Designing a minibinder for a cupin domain-containing protein

How does a small helical protein grip a surface that mixes nonpolar side chains, charges of both signs and polar backbone? That is the problem at this site on a cupin domain-containing protein from Nitrobacteraceae, where a strand, a helix and several loops meet.

Target sequence: MSVVRDNAEPLAIVFEDDGLVPNNILPFLVYQAAVKLDSRQPEETIERLFEANGWGGTWRNGVFDYLHYHATVHEVLGVARGSARVRFGGDHGQELEIKAGDVAILPAGTGHQRIKASADFCVIGAYPPGAKMEVTRATPENHAKALKTIPNVARPPADPVTGKNGALMPLWR

Starting 80-residue binder: RALEDFLKNPQNRIVIKRRSRYLFLRRFKKPGYEYLFEYAFEEFLEKLKKKEKKFTLAEIIEDFYDKLDEFEEFLKKNPR

Modelled complex:
């Protein structure tokens, strides 16, 4: 059973460390319209997909409206409902429109904040095994600590969308 | 989609070059290898453009990664 569209390939964007948000030398990845959502249970579709590819600890929520990043984990966000404009990569990053069926994969350190969202916007978040998630605000002190932590975050077991032979694996070597 | 059109997108070229450079320098941690990477990368791209094949971003990175194995074996057999 495949809930992923045939030949799904991500867009890749490298975000530079801007002195407050570390970002990552690994590219930020976005799959556009890659998940065939069940109209009745789109959240479960995404949760099962992520869990089947070894990404767990799932939650359902929006994206915080303030700039933050996670220094200790890689994160995947799957859009189950609605749409949002989210700035990725910090103040000098990119604003992207993401909508139901899209999946964003954030290397540890990737800044993000919601600029606006539809009333029904719902995202599924998930993490690789053994992850201890934290929310980190962009300050000089946090940046310095993050530079020591981010290189040690383990490679995921698989691409959360396309699996153990998926595009993430060579892109995040 | 033609490889040349794919590479006209600056973001695609940036990602390919940065990932390739990182992998190259990680494998060959020696001063001055940045210069060698520049020549090797441009030759890699030229050879890739001559192929009549569509590539995904992931395939390009994997192919470059495999070329590192060939380069390392060459250096072992030709230490100069």
């Amino acid at each position: 059973m495949s809930v992923v569209r045939d030949n799904a390939e991500p867009l890749a964007i490298v975000f530079e460390d801007d002195g407050l948000v570390p970002n990552n030398i690994l590219p930020f990845l976005v799959y556009q319209a890659a998940v065939k959502l069940d109209s009745r249970q789109p959240e479960e579709t995404i949760e099962r997909l992520f869990e089947a590819n070894g990404w767990g600890g799932t939650w359902r929520n929006g994206v915080f409206d303030y700039l933050h990043y996670h220094a200790t984990v890689h994160e995947v966000l799957g859009v189950a409902r609605g749409s949002a404009r989210v700035r990725f990569g910090g103040d000098h990053g990119q604003e992207l429109e993401i909508k139901a069926g899209d999946v964003a994969i954030l290397p540890a350190g990737t800044g993000h904040q919601r600029i606006k969202a539809s009333a029904d916007f719902c995202v599924i978040g998930a993490y690789p095994p053994g992850a201890k998630m934290e929310v980190t605000r962009a300050t000089p002190e946090n940046h310095a600590k993050a530079l020591k932590t981010i290189p040690n975050v383990a490679r995921p077991p698989a691409d959360p969308v396309t699996g153990k032979n998926g595009a993430l694996m060579p892109l995040w070597r | 989609r033609a490889l040349e059109d794919f590479l006209k997108n600056p973001q695609n070229r940036i990602v390919i070059k940065r990932r390739s450079r990182y992998l190259f320098l990680r494998r060959f941690k020696k001063p001055g290898y940045e210069y060698l990477f520049e020549y090797a990368f441009e030759e890699f791209l030229e050879k890739l453009k001559k192929k009549e094949k569509k590539f995904t971003l992931a395939e390009i990175i994997e192919d470059f990664y495999d070329k590192l194995d060939e380069f390392e074996e060459f250096l072992k057999k030709n230490p100069r």

Every structure and outcome here is computed, not measured. Each candidate is built from, and compared with, the incumbent: the best design so far.

1. Q: Is A58I predicted to strengthen or weaken the complex? A: Weaken it, greatly. Binder Ala58, in helix 4, rests against target Ala167 and Pro170. With isoleucine, no reliable binding arrangement emerges, suggesting that a branched side chain lacks room against this target helix. The starting design stays.

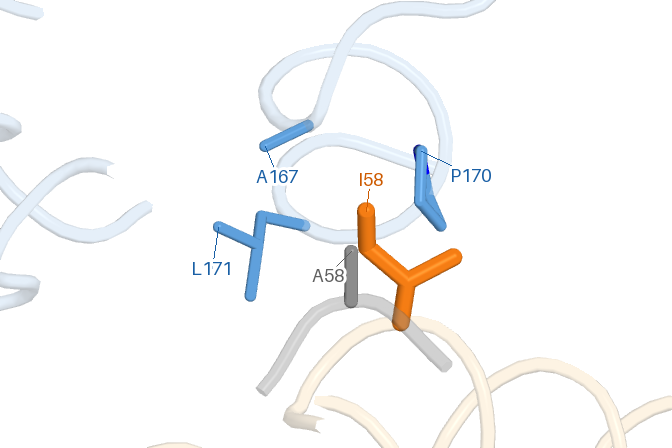
A58I near target Ala167, Pro170 and Leu171, with the old side chain gray, the new one orange and target residues blue. Here and below, any dashes link polar atoms that lie close in one sampled model; the description keeps to bonds found in a majority of the models.

2. Q: Judge L23P: does predicted binding drop, climb or hold? A: It drops steeply. Binder Leu23, in helix 2, touches target Arg173, whereas the variant cannot be placed with confidence. Proline lacks a backbone amide hydrogen and probably distorts the helix. The incumbent stands.

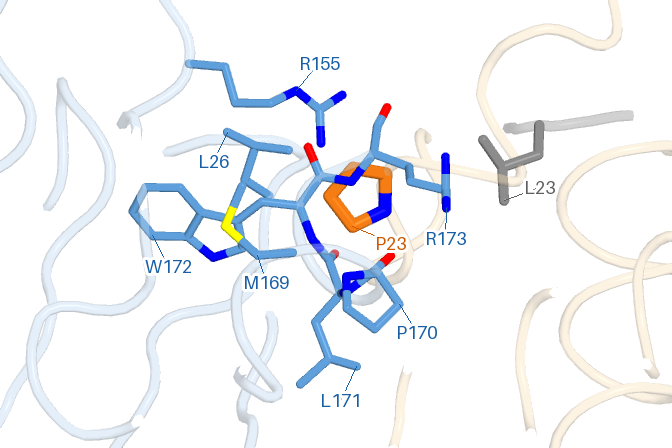
L23P laid onto the earlier pose, near target Arg155, Leu171 and Arg173.

3. Q: Evaluate R19K: a better, worse or equivalent predicted binder? A: Far worse, so it is discarded. Binder Arg19, in helix 2, hydrogen-bonds to the backbone of target Ile25 and Leu171 and lies against Pro27. Lysine keeps the charge, yet docking becomes uncertain. Charge alone seems insufficient here, perhaps because lysine cannot bridge the same backbone groups.

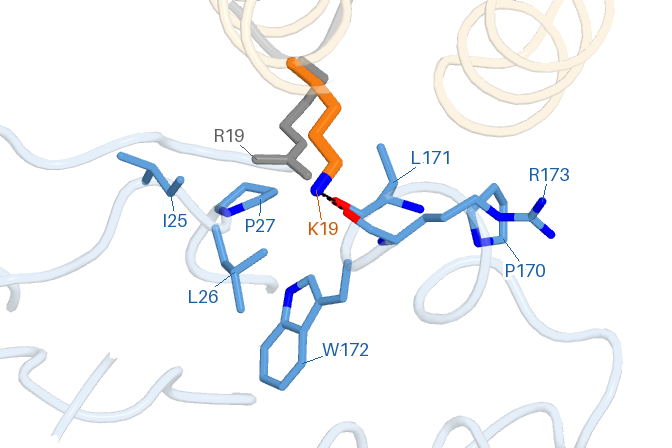
R19K beside target Ile25, Pro27 and Leu171.

4. Q: Classify the effect of E62F on predicted affinity: enhancing, neutral or detrimental? A: Strongly detrimental. Binder Glu62, in helix 4, forms a salt bridge with target Arg173. Phenylalanine leaves no dependable complex, which could reflect the lost charge, the added bulk or both. Glutamate stays.

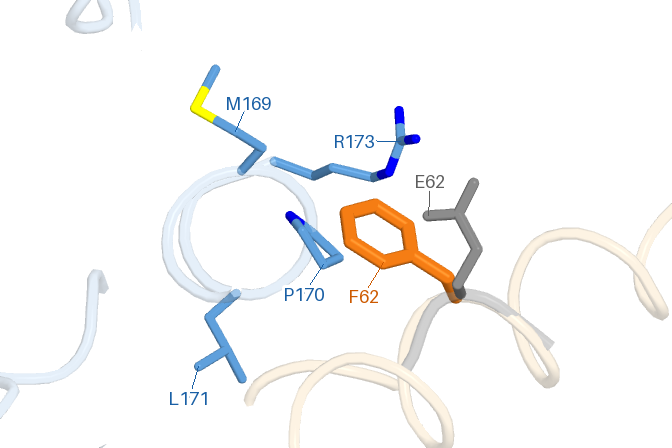
E62F laid onto the earlier pose, near target Pro170 and Arg173.

5. Q: Is R18H with R19L worth pursuing for binding, or not? A: Yes, it is predicted to bind better. In binder helix 2, His18 keeps the contact with target Val14 but trades arginine's salt bridge with Glu16 for a hydrogen bond to the Ile25 backbone. Binder Leu19 gives up arginine's backbone bonds while still touching target Pro27. Elsewhere, binder Tyr22 gains a hydrogen bond to target Arg155, and binder Ile61 meets target Leu171. This comparison cannot divide the credit, and both substitutions enter the new incumbent.

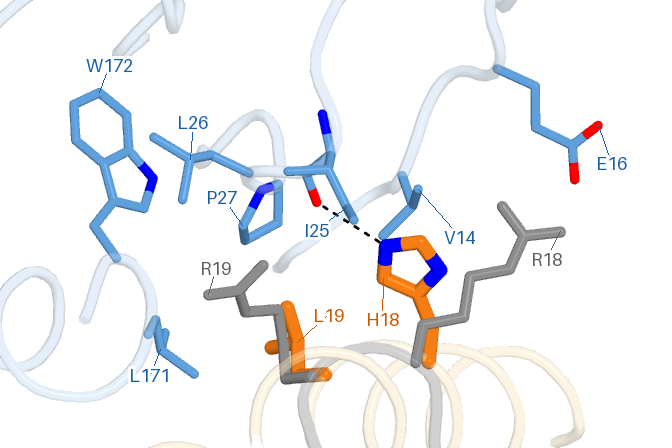
R18H and R19L among target Val14, Glu16, Ile25, Pro27 and Leu171.

6. Q: L57R with I61L: keep or toss? A: Toss; predicted binding worsens sharply. Binder Leu57 and Ile61, both in helix 4, contact target Leu171, and the variant finds no convincing placement. A charge beside that nonpolar side chain is plausibly costly, but the altered branching at position 61 may matter too.

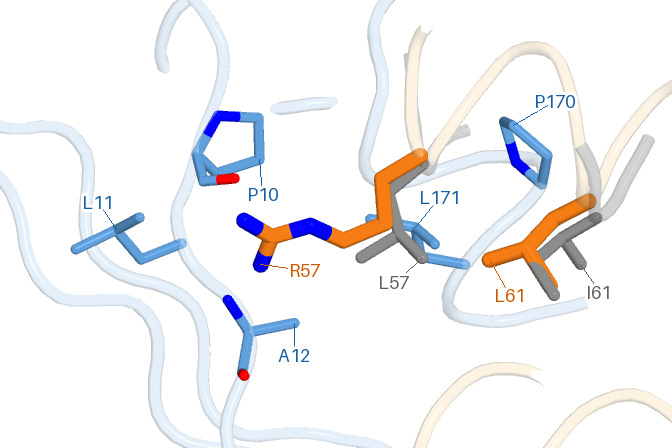
L57R and I61L laid onto the earlier pose, near target Ala12 and Leu171.

7. Q: Does H18R strengthen or weaken the modelled complex? A: Weakens it substantially. Binder Arg18 still touches target Val14 and recovers the Glu16 salt bridge, but loses the bond to the Ile25 backbone. This reversal isolates histidine's value alongside binder Leu19, and suggests that the backbone bond is worth more than the charge pair. Histidine stays.

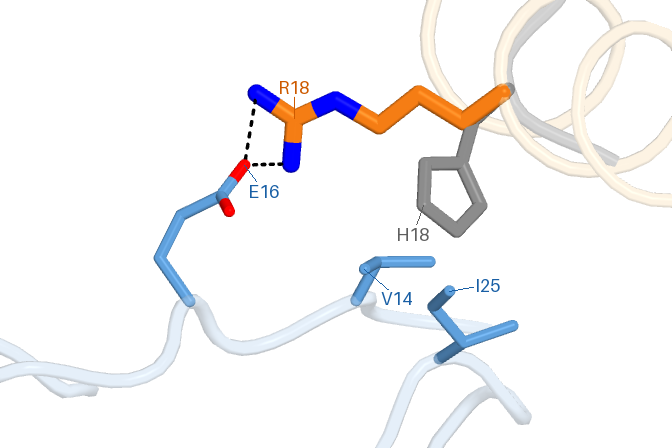
H18R beside target Val14, Glu16 and Ile25.

8. Q: Judge T56Y: does predicted binding fall, rise or hold? A: It falls a long way. Binder Thr56 sits in a loop against target Glu9. Tyrosine leaves the binder's position unresolved, possibly because its ring is too large for this spot. The incumbent remains.

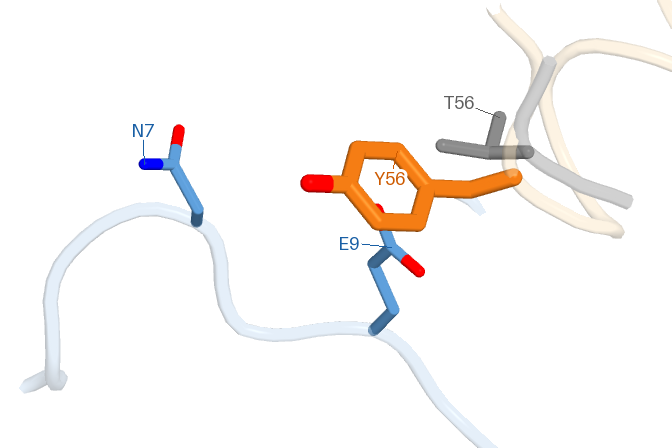
T56Y laid onto the earlier pose, near target Asn7 and Glu9.

9. Q: Evaluate Y65E: is it expected to bind better, worse or equally well? A: Much worse. Binder Tyr65, in helix 4, lies against target Arg173. Glutamate offers a complementary charge, yet yields no trustworthy complex. The arginine may be better served here by a broad aromatic surface, and tyrosine is retained.

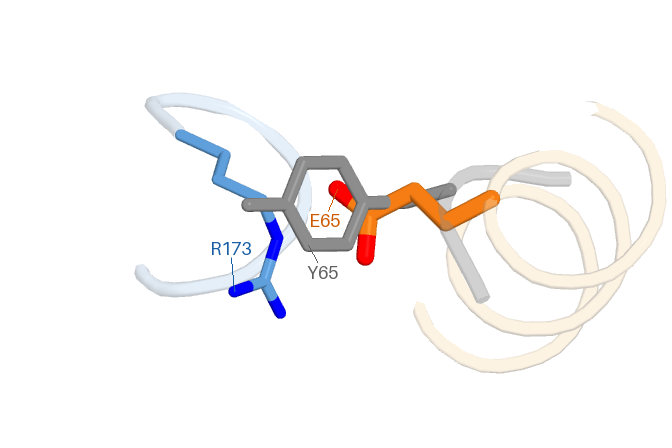
Y65E laid onto the earlier pose, beside target Arg173.

10. Q: Classify H18I: enhancing, neutral or detrimental to computed affinity? A: Severely detrimental, so it is dropped. Binder His18 touches target Val14 and bonds to the Ile25 backbone; with isoleucine, the docking is unsettled. Isoleucine's side chain cannot hydrogen-bond, which again points to that backbone bond, although shape may also count.

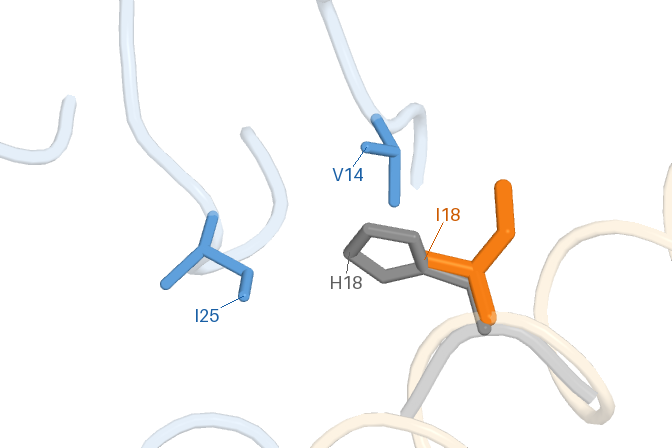
H18I laid onto the earlier pose, near target Val14 and Ile25.

11. Q: Is E59S worth pursuing for binding, or not? A: Yes, predicted binding improves. Neither glutamate nor serine at binder position 59, in helix 4, makes a lasting contact with the target, so the contacts do not explain the gain. This candidate becomes the incumbent.

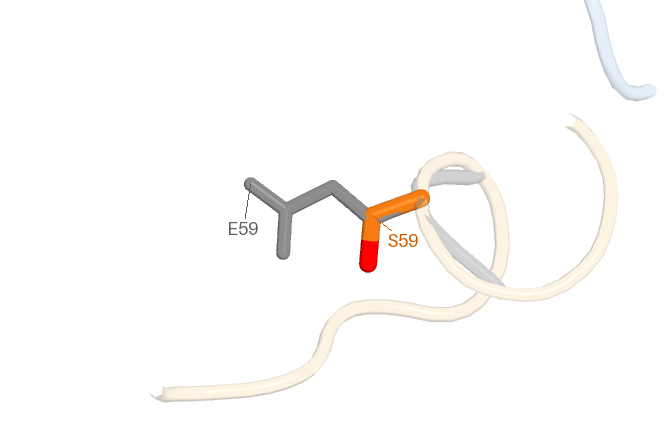
E59S, with no target residue close enough to be drawn.

12. Q: R26E: keep or toss? A: Toss; modelled binding worsens. Binder Arg26, in helix 2, sits near the like-charged target Arg155 but also hydrogen-bonds to the backbone of target Arg173. Glutamate makes no persistent contact, and binder Tyr22 loses its bond to target Arg155. Those losses apparently outweigh any relief from repulsion.

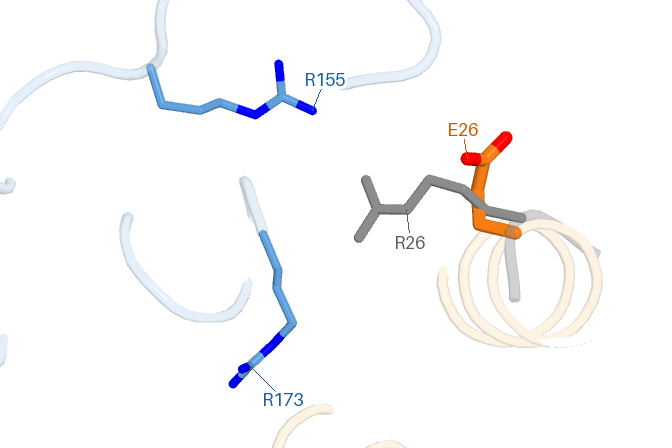
R26E near target Arg155 and Arg173.

13. Q: Does P31E strengthen or weaken the predicted complex? A: Neither, to any clear degree. Binder position 31 lies in a loop and has no consistent hold on the target as proline or glutamate, which fits the lack of effect. The incumbent keeps proline.

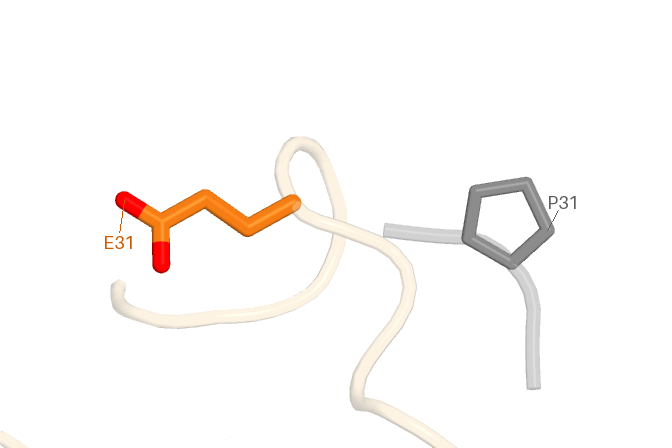
P31E, with the old binder laid onto the new pose and no target residue near enough to draw.

14. Q: Judge A58M: does computed binding drop, climb or hold? A: It drops heavily. Binder Ala58 touches target Ala167 in the incumbent, and methionine gives no credible arrangement. Flexible and branched replacements both fare badly, so size is the likely obstacle. Alanine stays.

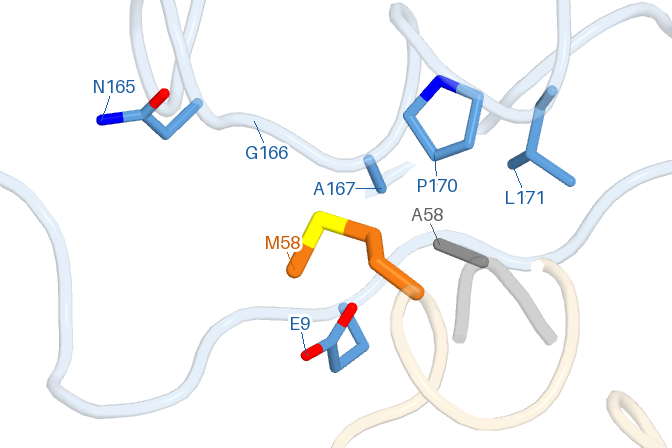
A58M near target Glu9, Ala167, Pro170 and Leu171.

15. Q: Evaluate L23Y: a better, worse or equivalent predicted binder? A: Better. Binder Tyr23 preserves leucine's contact with target Arg173 and adds hydrogen bonds to the backbone of Pro170, Leu171 and Arg173. Its ring probably carries the hydroxyl to backbone groups left unpaired where the target helix ends. Tyrosine joins the incumbent.

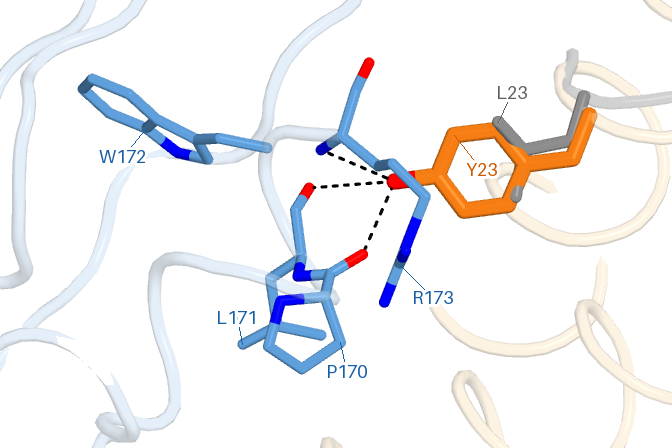
L23Y beside target Pro170, Leu171, Trp172 and Arg173.

16. Q: Classify H18R in this incumbent: enhancing, neutral or detrimental to predicted affinity? A: Strongly detrimental. Both side chains touch target Val14 and Ile25, but arginine again exchanges the Ile25 backbone bond for a Glu16 salt bridge. Binder Arg26 also no longer sits close to target Arg155, and any repulsion relieved seems too little to compensate. Histidine is retained.

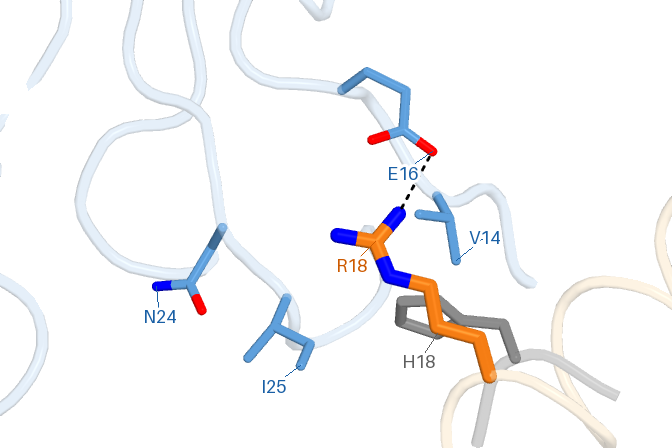
H18R near target Val14, Glu16, Asn24 and Ile25.

The best design overall is candidate 15, carrying R18H, R19L, L23Y and E59S. It is predicted to bind far better than the start, with a confidently modelled interface.

Final sequence: RALEDFLKNPQNRIVIKHLSRYYFLRRFKKPGYEYLFEYAFEEFLEKLKKKEKKFTLASIIEDFYDKLDEFEEFLKKNPR

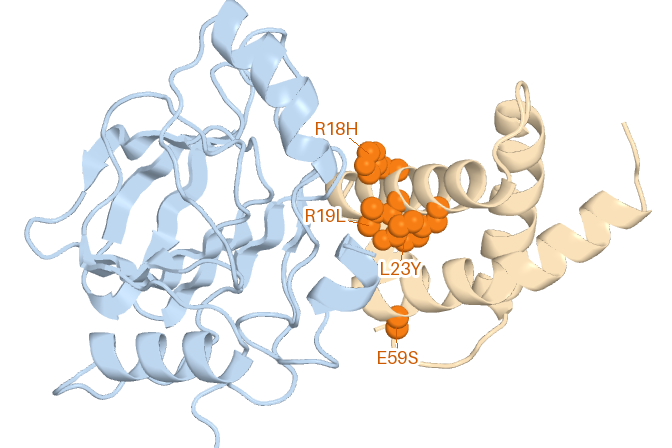
The final complex, with the target pale blue, the binder pale orange and side chains that differ from the start as orange spheres.

What, then, does this target want? Along binder helix 2, the predictions favor side chains that hydrogen-bond to target backbone: His18 to Ile25, Tyr23 to Pro170, Leu171 and Arg173, and Arg26 to Arg173. Binder Tyr22 adds a bond to target Arg155. Nonpolar binder residues Val15, Leu19, Leu57 and Ile61 cover target Ala12, Pro27 and Leu171, though their separate contributions are untested.

In and beside binder helix 4, the predictions favor compact Thr56, tiny Ala58 and aromatic Tyr65. They prefer Ser59 for reasons unclear, and Glu62 over phenylalanine, although that glutamate ends up against target Pro170 without its original salt bridge. They disfavor bulk at binder positions 56 and 58, proline at 23, and giving up a backbone bond or aromatic contact for a tempting charge pair at 18, 26 or 65.